The target is a DUF2958 domain-containing protein. Its site spans strands, helices and loops, where aromatic and aliphatic side chains lie beside several acidic ones.

Target sequence: MGTIPLLYQTEGIPLKDKKIHMHFFIGGSDWYVAEYDQEDIFFGFAILNNDYQMAEWGYVSFSELKSIKFHGLEIDCEPNWKVKRAVEIQKICKAQGWRYVKA

Starting design, an 83-residue minibinder: QKFDFSKLSKKGKKVAEDMEDLIEYFEKKAAETDDEFIQFFAQLLVIAVRTLLRLLVKNGDDEAEKLLKEAKKDVEKFNKYLQ

In silico complex, binder last:
């Protein structure tokens, strides 16, 4: 429940093997959370508007995400997310050029 | 807006400033329009450039040119959509 790693705690873990604890989305945009500072900043993988070529790992402000509005929609959190490695997530594999590993 | 550039070289600080200018550009374009998709796209790109700025601060000067190039690609996509 409060077990998401703090920022930088997974630096020694290869990207493929980083555990993803949450998935936020709006339309064709996705954010997969690997680390969180327990306040506002998370480290994770972002896909913006279906742009898999420019998708990248980075440090993202949650409050900035919450401010997004589109046709009355706001960012949503995928319910019942099961923690899995980045390489077990199809969209991340597509963006990174990795072979998907079935969870 | 609340970035600490103190560890960057003069060149790295210039890159960070250029990236902040791009954020202001997107914010201005979002404010100039009633088109909901242009507003949405600009919001996403502000977040994208701020994400790149956080990487620049974290990783330092070695990545400055790469990150600026990525931010400029975001501008190109946005401007092409406006055309």
């Amino acid at each position: 429940m409060g077990t998401i790693p703090l920022l930088y705690q997974t630096e020694g873990i290869p990207l493929k093997d980083k555990k993803i604890h949450m998935h936020f989305f709006i339309g064709g945009s996705d954010w997969y959370v690997a680390e969180y500072d327990q306040e506002d900043i998370f480290f994770g993988f972002a896909i913006l508007n279906n742009d898999y070529q420019m998708a990248e790992w980075g440090y993202v402000s949650f409050s900035e995400l919450k401010s997004i509005k589109f046709h009355g929609l706001e960012i949503d959190c995928e319910p019942n997310w099961k923690v899995k490695r980045a390489v077990e997530i199809q969209k991340i594999c597509k963006a990174q050029g990795w072979r998907y590993v079935k969870a | 807006q609340k970035f600490d550039f103190s560890k960057l070289s003069k060149k790295g600080k210039k890159v960070a400033e250029d990236m902040e200018d791009l954020i202001e550009y997107f914010e201005k374009k979002a404010a100039e329009t009633d088109d909901e998709f242009i507003q949405f796209f600009a919001q996403l790109l502000v977040i994208a450039v701020r994400t790149l700025l956080r990487l620049l601060v974290k990783n330092g000067d070695d990545e400055a040119e790469k990150l600026l190039k990525e931010a400029k690609k975001d501008v190109e996509k946005f401007n092409k959509y406006l055309q």

All structures and binding effects described here come from computation rather than measurement.

At the start, the binder's second helix lays F37, F40, L44 and I47 across a patch including target W31, L65, I68 and F70. Farther along, binder R50 and R54 form salt bridges with target E64, while the third helix reaches target D51 and M54. Each trial modifies the working design, meaning the best so far, and is compared with it.

Trial 1. Should the binder carry E36F, its predicted affinity holds steady. In the second helix, phenylalanine gives up glutamate's hydrogen bond to target H71 but rests against both H71 and F70, and the binder shifts. The new packing may offset the lost bond. E36 stays.

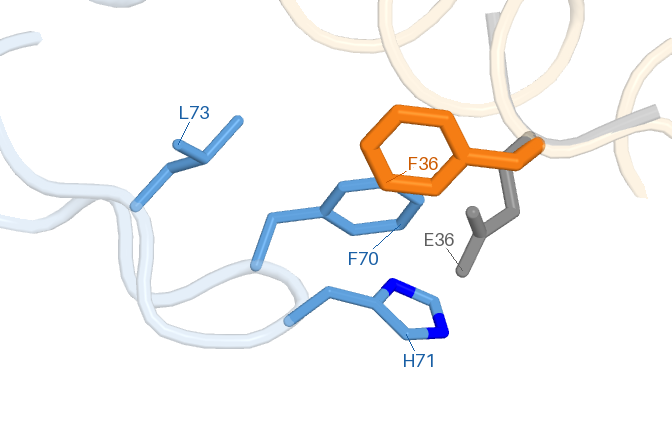
E36F near target F70 and H71, with the old binder laid onto the new pose, the old side chain gray, the new one orange and target residues blue. Each close-up shows one of several predicted models, with close polar atoms joined by dashes; a bond that most other predictions lack is treated as absent in the text.

Trial 2. Checked in silico, E70Q looks like a wash. This third-helix glutamate only grazes target M54, whereas glutamine packs against it and hydrogen-bonds to its backbone. Binder K66 also pairs with target E56. The extra contacts bring no evident benefit, and E70 is retained.

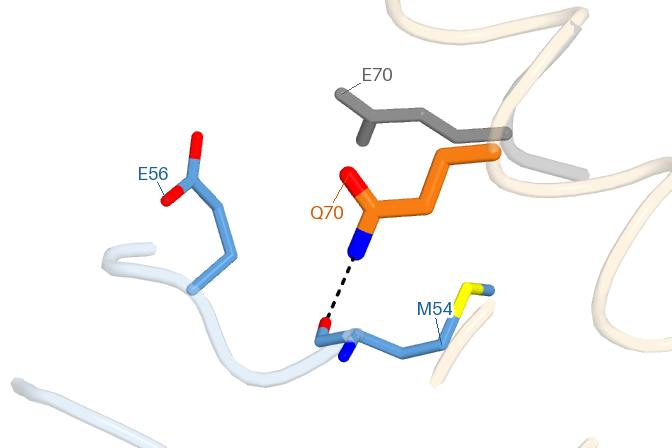
E70Q beside target M54 and E56.

Trial 3. The binder is altered by L44R/K73E, and its predicted grip is greatly loosened. Binder L44 and K73 had rested on target W31 and M54, respectively; the variant cannot be placed reliably. A charge in the hydrophobic patch or a new acid near target D51 and E56 could be responsible. Both replacements are dropped.

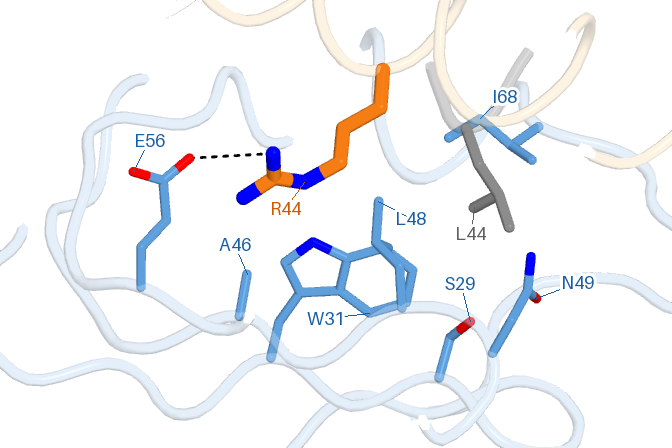
L44R among target W31, L48 and I68.

Trial 4. Variant I47W/E70R, modelled against the target, shows a large loss in affinity. Tryptophan keeps isoleucine's contacts with target E64 and I68 but loses L65, while arginine reaches target Y59 and the W57 backbone. The binder moves, perhaps to accommodate the bulky ring, though neither replacement is tested alone. Neither is kept.

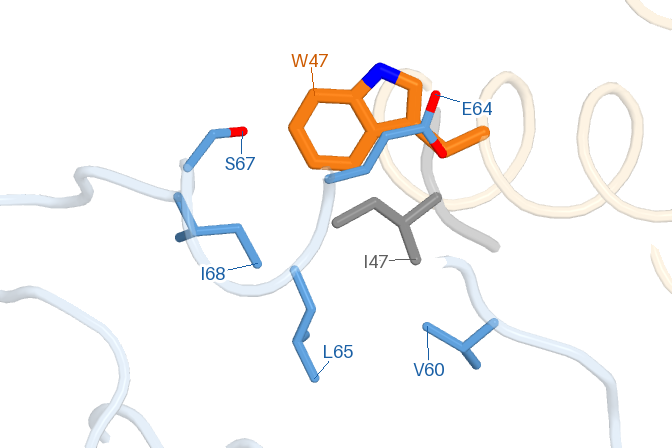
I47W beside target E64, L65 and I68.

Trial 5. The model suggests that R54E leaves affinity far lower than before. Arginine had lain against target I41 and Y59, hydrogen-bonded to the Y59 backbone and paired with E64. With glutamate, no dependable binding arrangement emerges, plausibly because attraction to target E64 turns into repulsion. R54 stays.

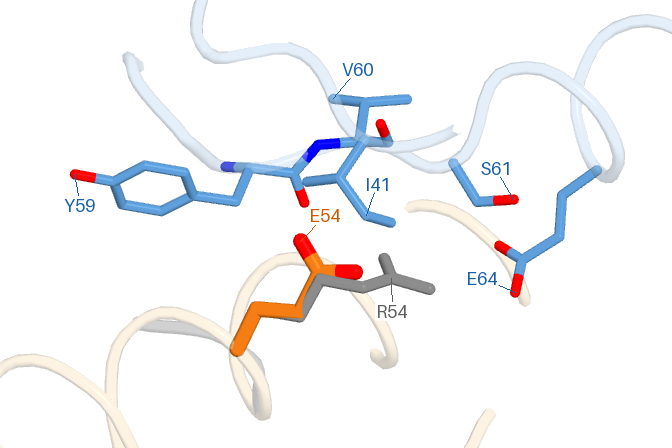
R54E laid onto the earlier design's pose, near target I41, Y59 and E64.

Trial 6. For K58V, the computed call is no real difference. Valine at this second-helix position preserves packing with target Y8 and Y59 but cannot form lysine's salt bridge to E11. That bridge appears dispensable, as surface ion pairs competing with water often are. The working design is unchanged.

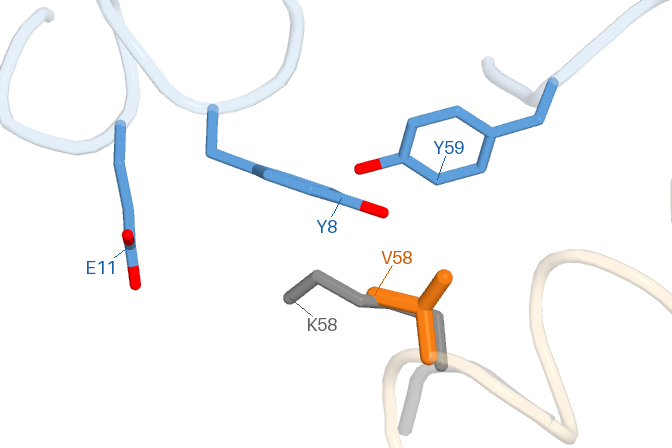
K58V near target Y8, E11 and Y59.

Trial 7. Should the binder carry L55H, its affinity is expected to fall. Leucine sits against target G58 and Y59 from the second helix, whereas histidine hardly reaches Y59, and binder K58 loses its bridge to target E11. The more polar ring probably fits this surface less well. L55 is retained.

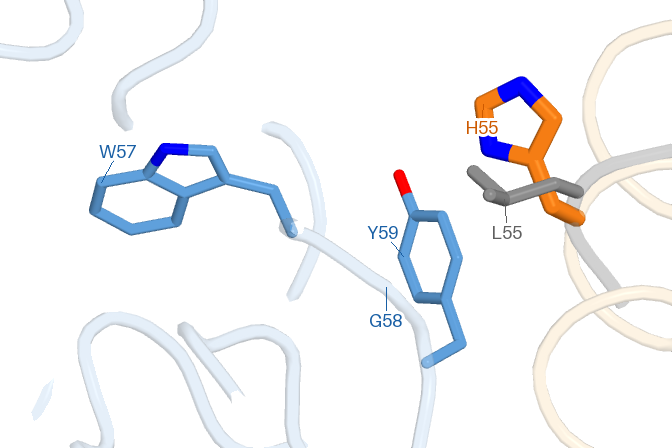
L55H beside target G58 and Y59.

Trial 8. Checked computationally, K73R looks neutral. Arginine leans on target M54 from the third helix just as lysine does, and both offer a long, positively charged side chain. K73 stays.

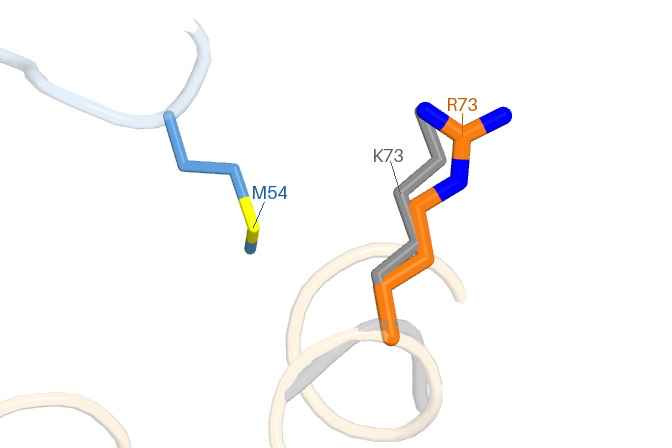
K73R next to target M54.

Trial 9. Altering the binder by I47M/E70G loosens its modelled grip. Methionine still meets target E64, L65 and I68, but glycine loses the faint contact with M54, and the binder shifts so that its R54 leaves target Y59. Methionine's flexibility or glycine's poor helix propensity might contribute. The pair is discarded.

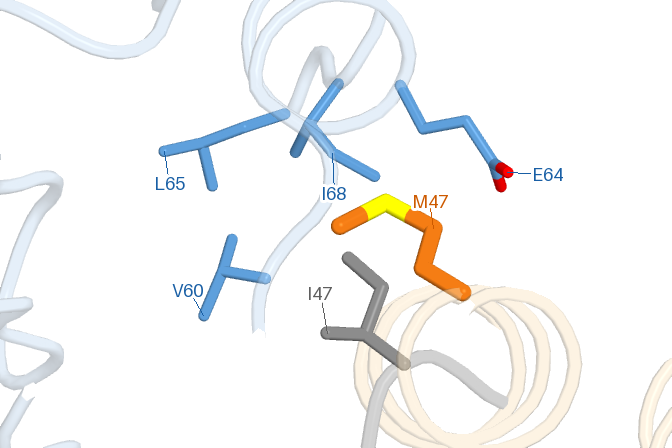
I47M among target E64, L65 and I68.

Trial 10. Variant L55Y registers a loss in predicted affinity. Tyrosine retains leucine's contact with target Y59 but not G58, and the bridge from binder K58 to target E11 again disappears. Since K58V tolerates losing that bridge, a poor fit of rings at binder position 55 is the likelier cause. Leucine stays.

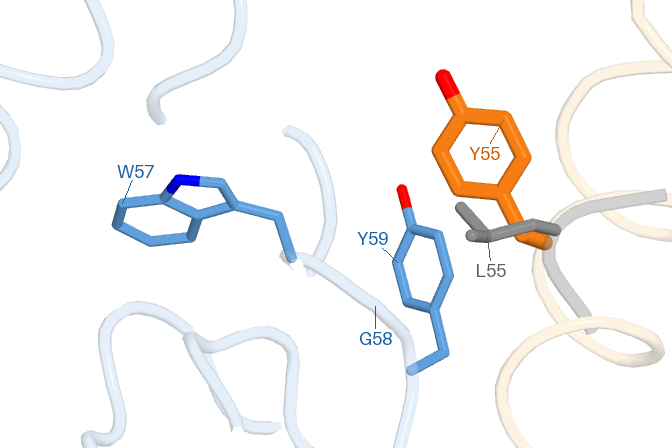
L55Y beside target G58 and Y59.

Trial 11. According to the model, L44F leaves affinity higher than before. Where leucine meets target W31, phenylalanine also reaches L48, V60 and L65. The binder resettles, bringing its F40 onto target S29 and W31 while giving up some contacts, including the bond from its R54 to the target Y59 backbone. The larger nonpolar ring seems to fill the patch more completely. L44F enters the working design.

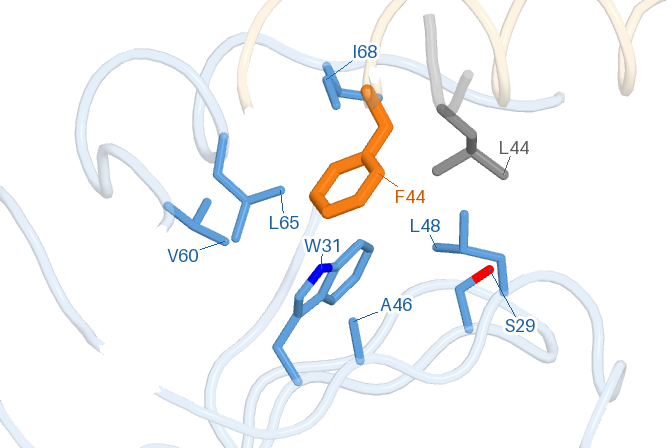
L44F among target W31, L48, V60 and L65.

Trial 12. For F41L, the prediction is essentially no difference. Binder F41, in the second helix, now rests on target L48, which leucine merely brushes. Binder F44 meanwhile picks up target I68, possibly compensating. F41 is retained.

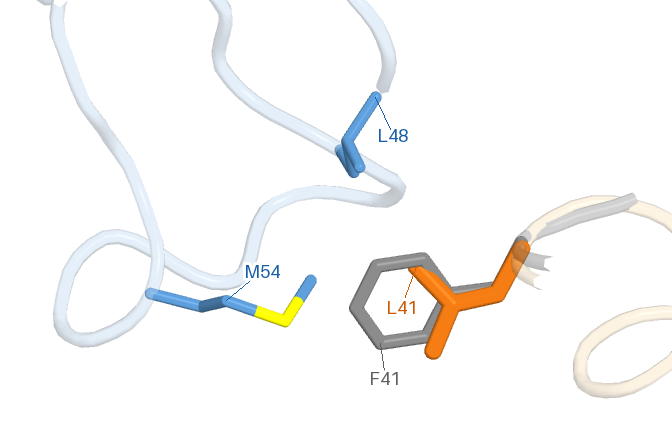
F41L near target L48 and M54.

Trial 13. Should the binder carry R50K/L55D, its predicted affinity falls steeply. Binder R50 had paired with target E64, and L55 had covered target I41 and Y59; the variant finds no convincing placement. Lysine conserves charge, so aspartate against a hydrophobic surface is the stronger suspect, although the effects are not separated. Neither is adopted.

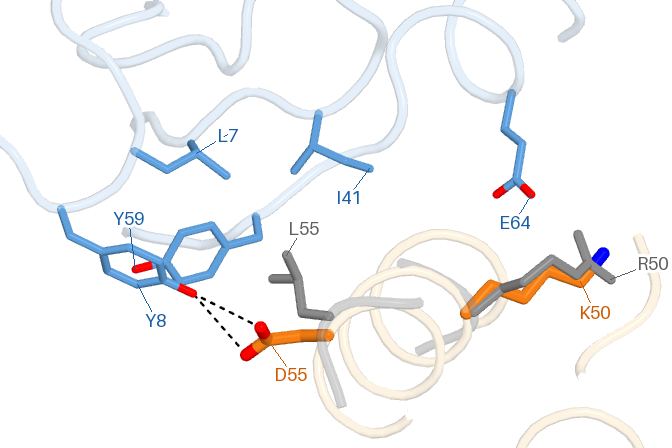
R50K/L55D with target I41, Y59 and E64.

Trial 14. Checked in silico, F40L/L82A looks like an upgrade. Binder F40 had touched target I26, S29, W31, L48, I68 and F70, of which leucine keeps only F70. Third-helix position 82 has no lasting target contact before or after. Elsewhere, target N49 gains a hydrogen bond from the binder's F37 backbone and packing from its F41, while binder F44 trades target V60 for S29. A smaller residue at 40 may let its neighbours settle, but an indirect effect of alanine cannot be excluded. Both replacements are carried forward.

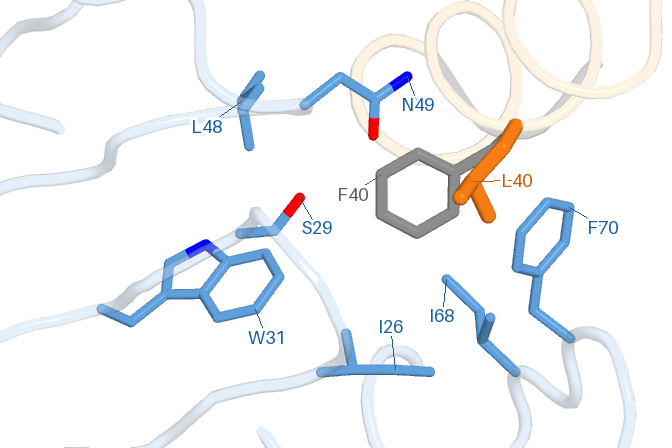
F40L near target W31, N49, I68 and F70.

Trial 15. The binder is altered by E63R, and its computed grip remains much as it was. This third-helix glutamate makes no consistent contact, whereas arginine lies against target Y8 and pairs with E11. The contacts do not explain the lack of gain. E63 stays.

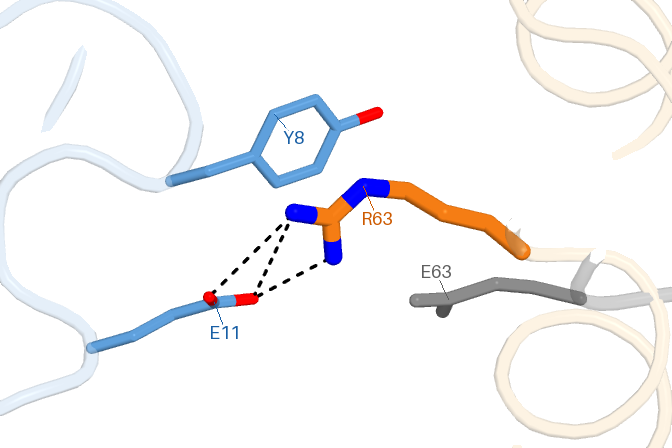
E63R beside target Y8 and E11.

Trial 16. Variant K80H, modelled against the target, shows a gain in affinity. Lysine in the third helix hydrogen-bonds to target Q53 and touches M54. Histidine preserves both interactions, adds a hydrogen bond to target D51 and packs against Q53, while binder L52 regains contact with target Y59. A compact ring able to donate and accept hydrogen bonds appears to suit this polar region. K80H joins the working design.

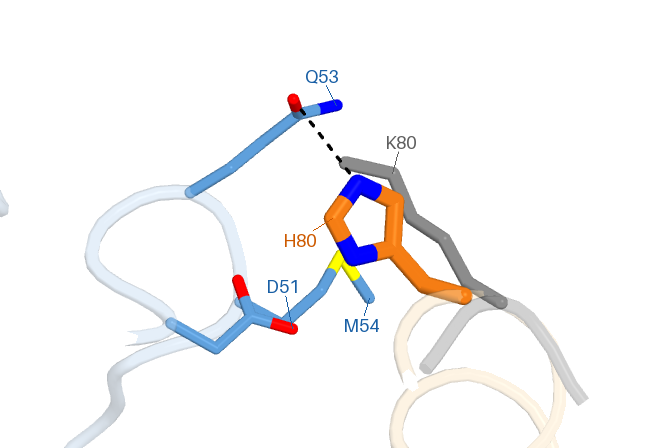
K80H among target D51, Q53 and M54.

Trial 17. The model suggests that E63R, now tried with H80 present, leaves affinity about where it was. Arginine again reaches target Y8 and E11, unlike glutamate, while binder R50 loses packing against target E64. As with K58V, pairing with target E11 seems to matter little. The replacement is not kept.

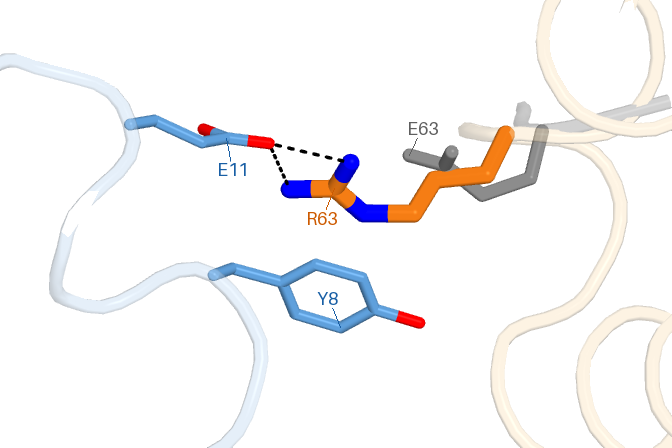
E63R with target Y8 and E11.

The best design overall carries F40L/L44F/K80H/L82A. It is predicted to bind far better than the starting design, with a confidently modelled interface.

Final sequence: QKFDFSKLSKKGKKVAEDMEDLIEYFEKKAAETDDEFIQLFAQFLVIAVRTLLRLLVKNGDDEAEKLLKEAKKDVEKFNHYAQ

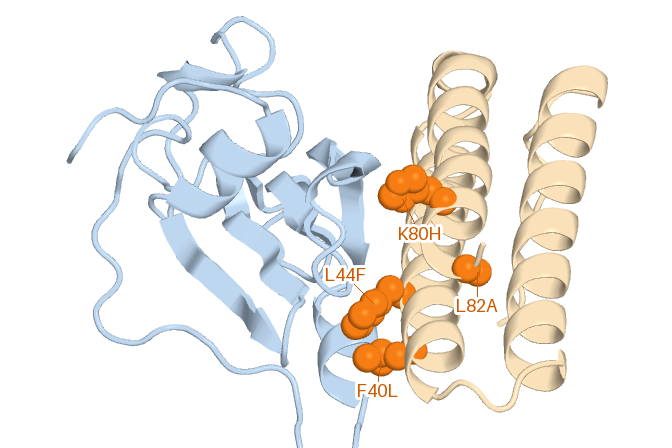
The final complex, with the target pale blue, the binder pale orange and side chains that differ from the start as orange spheres.

The predictions favor a binder whose second helix presents a well-fitted hydrophobic face. Phenylalanine at binder position 44 covers target W31, L48, L65 and I68, flanked by binder F37, I47 and either phenylalanine or leucine at 41. Leucine at 40 is favored at least in combination with A82. Farther along, the models prefer aliphatic L55 against target I41 and Y59, with positive charge nearby: in the final complex, binder R50 pairs with target E64 and binder R54 with target D40. On the third helix, they favor histidine at 80 for hydrogen bonding to target D51 and Q53.

The predictions disfavor an acid at binder position 54 and histidine or tyrosine at 55. Paired replacements also caution, less specifically, against charge at 44 or 55 and against tryptophan or methionine at 47. Extra contacts from binder position 63 or 70 bring no predicted gain by themselves, so fit at the hydrophobic patch appears to matter more than simply touching more of the target.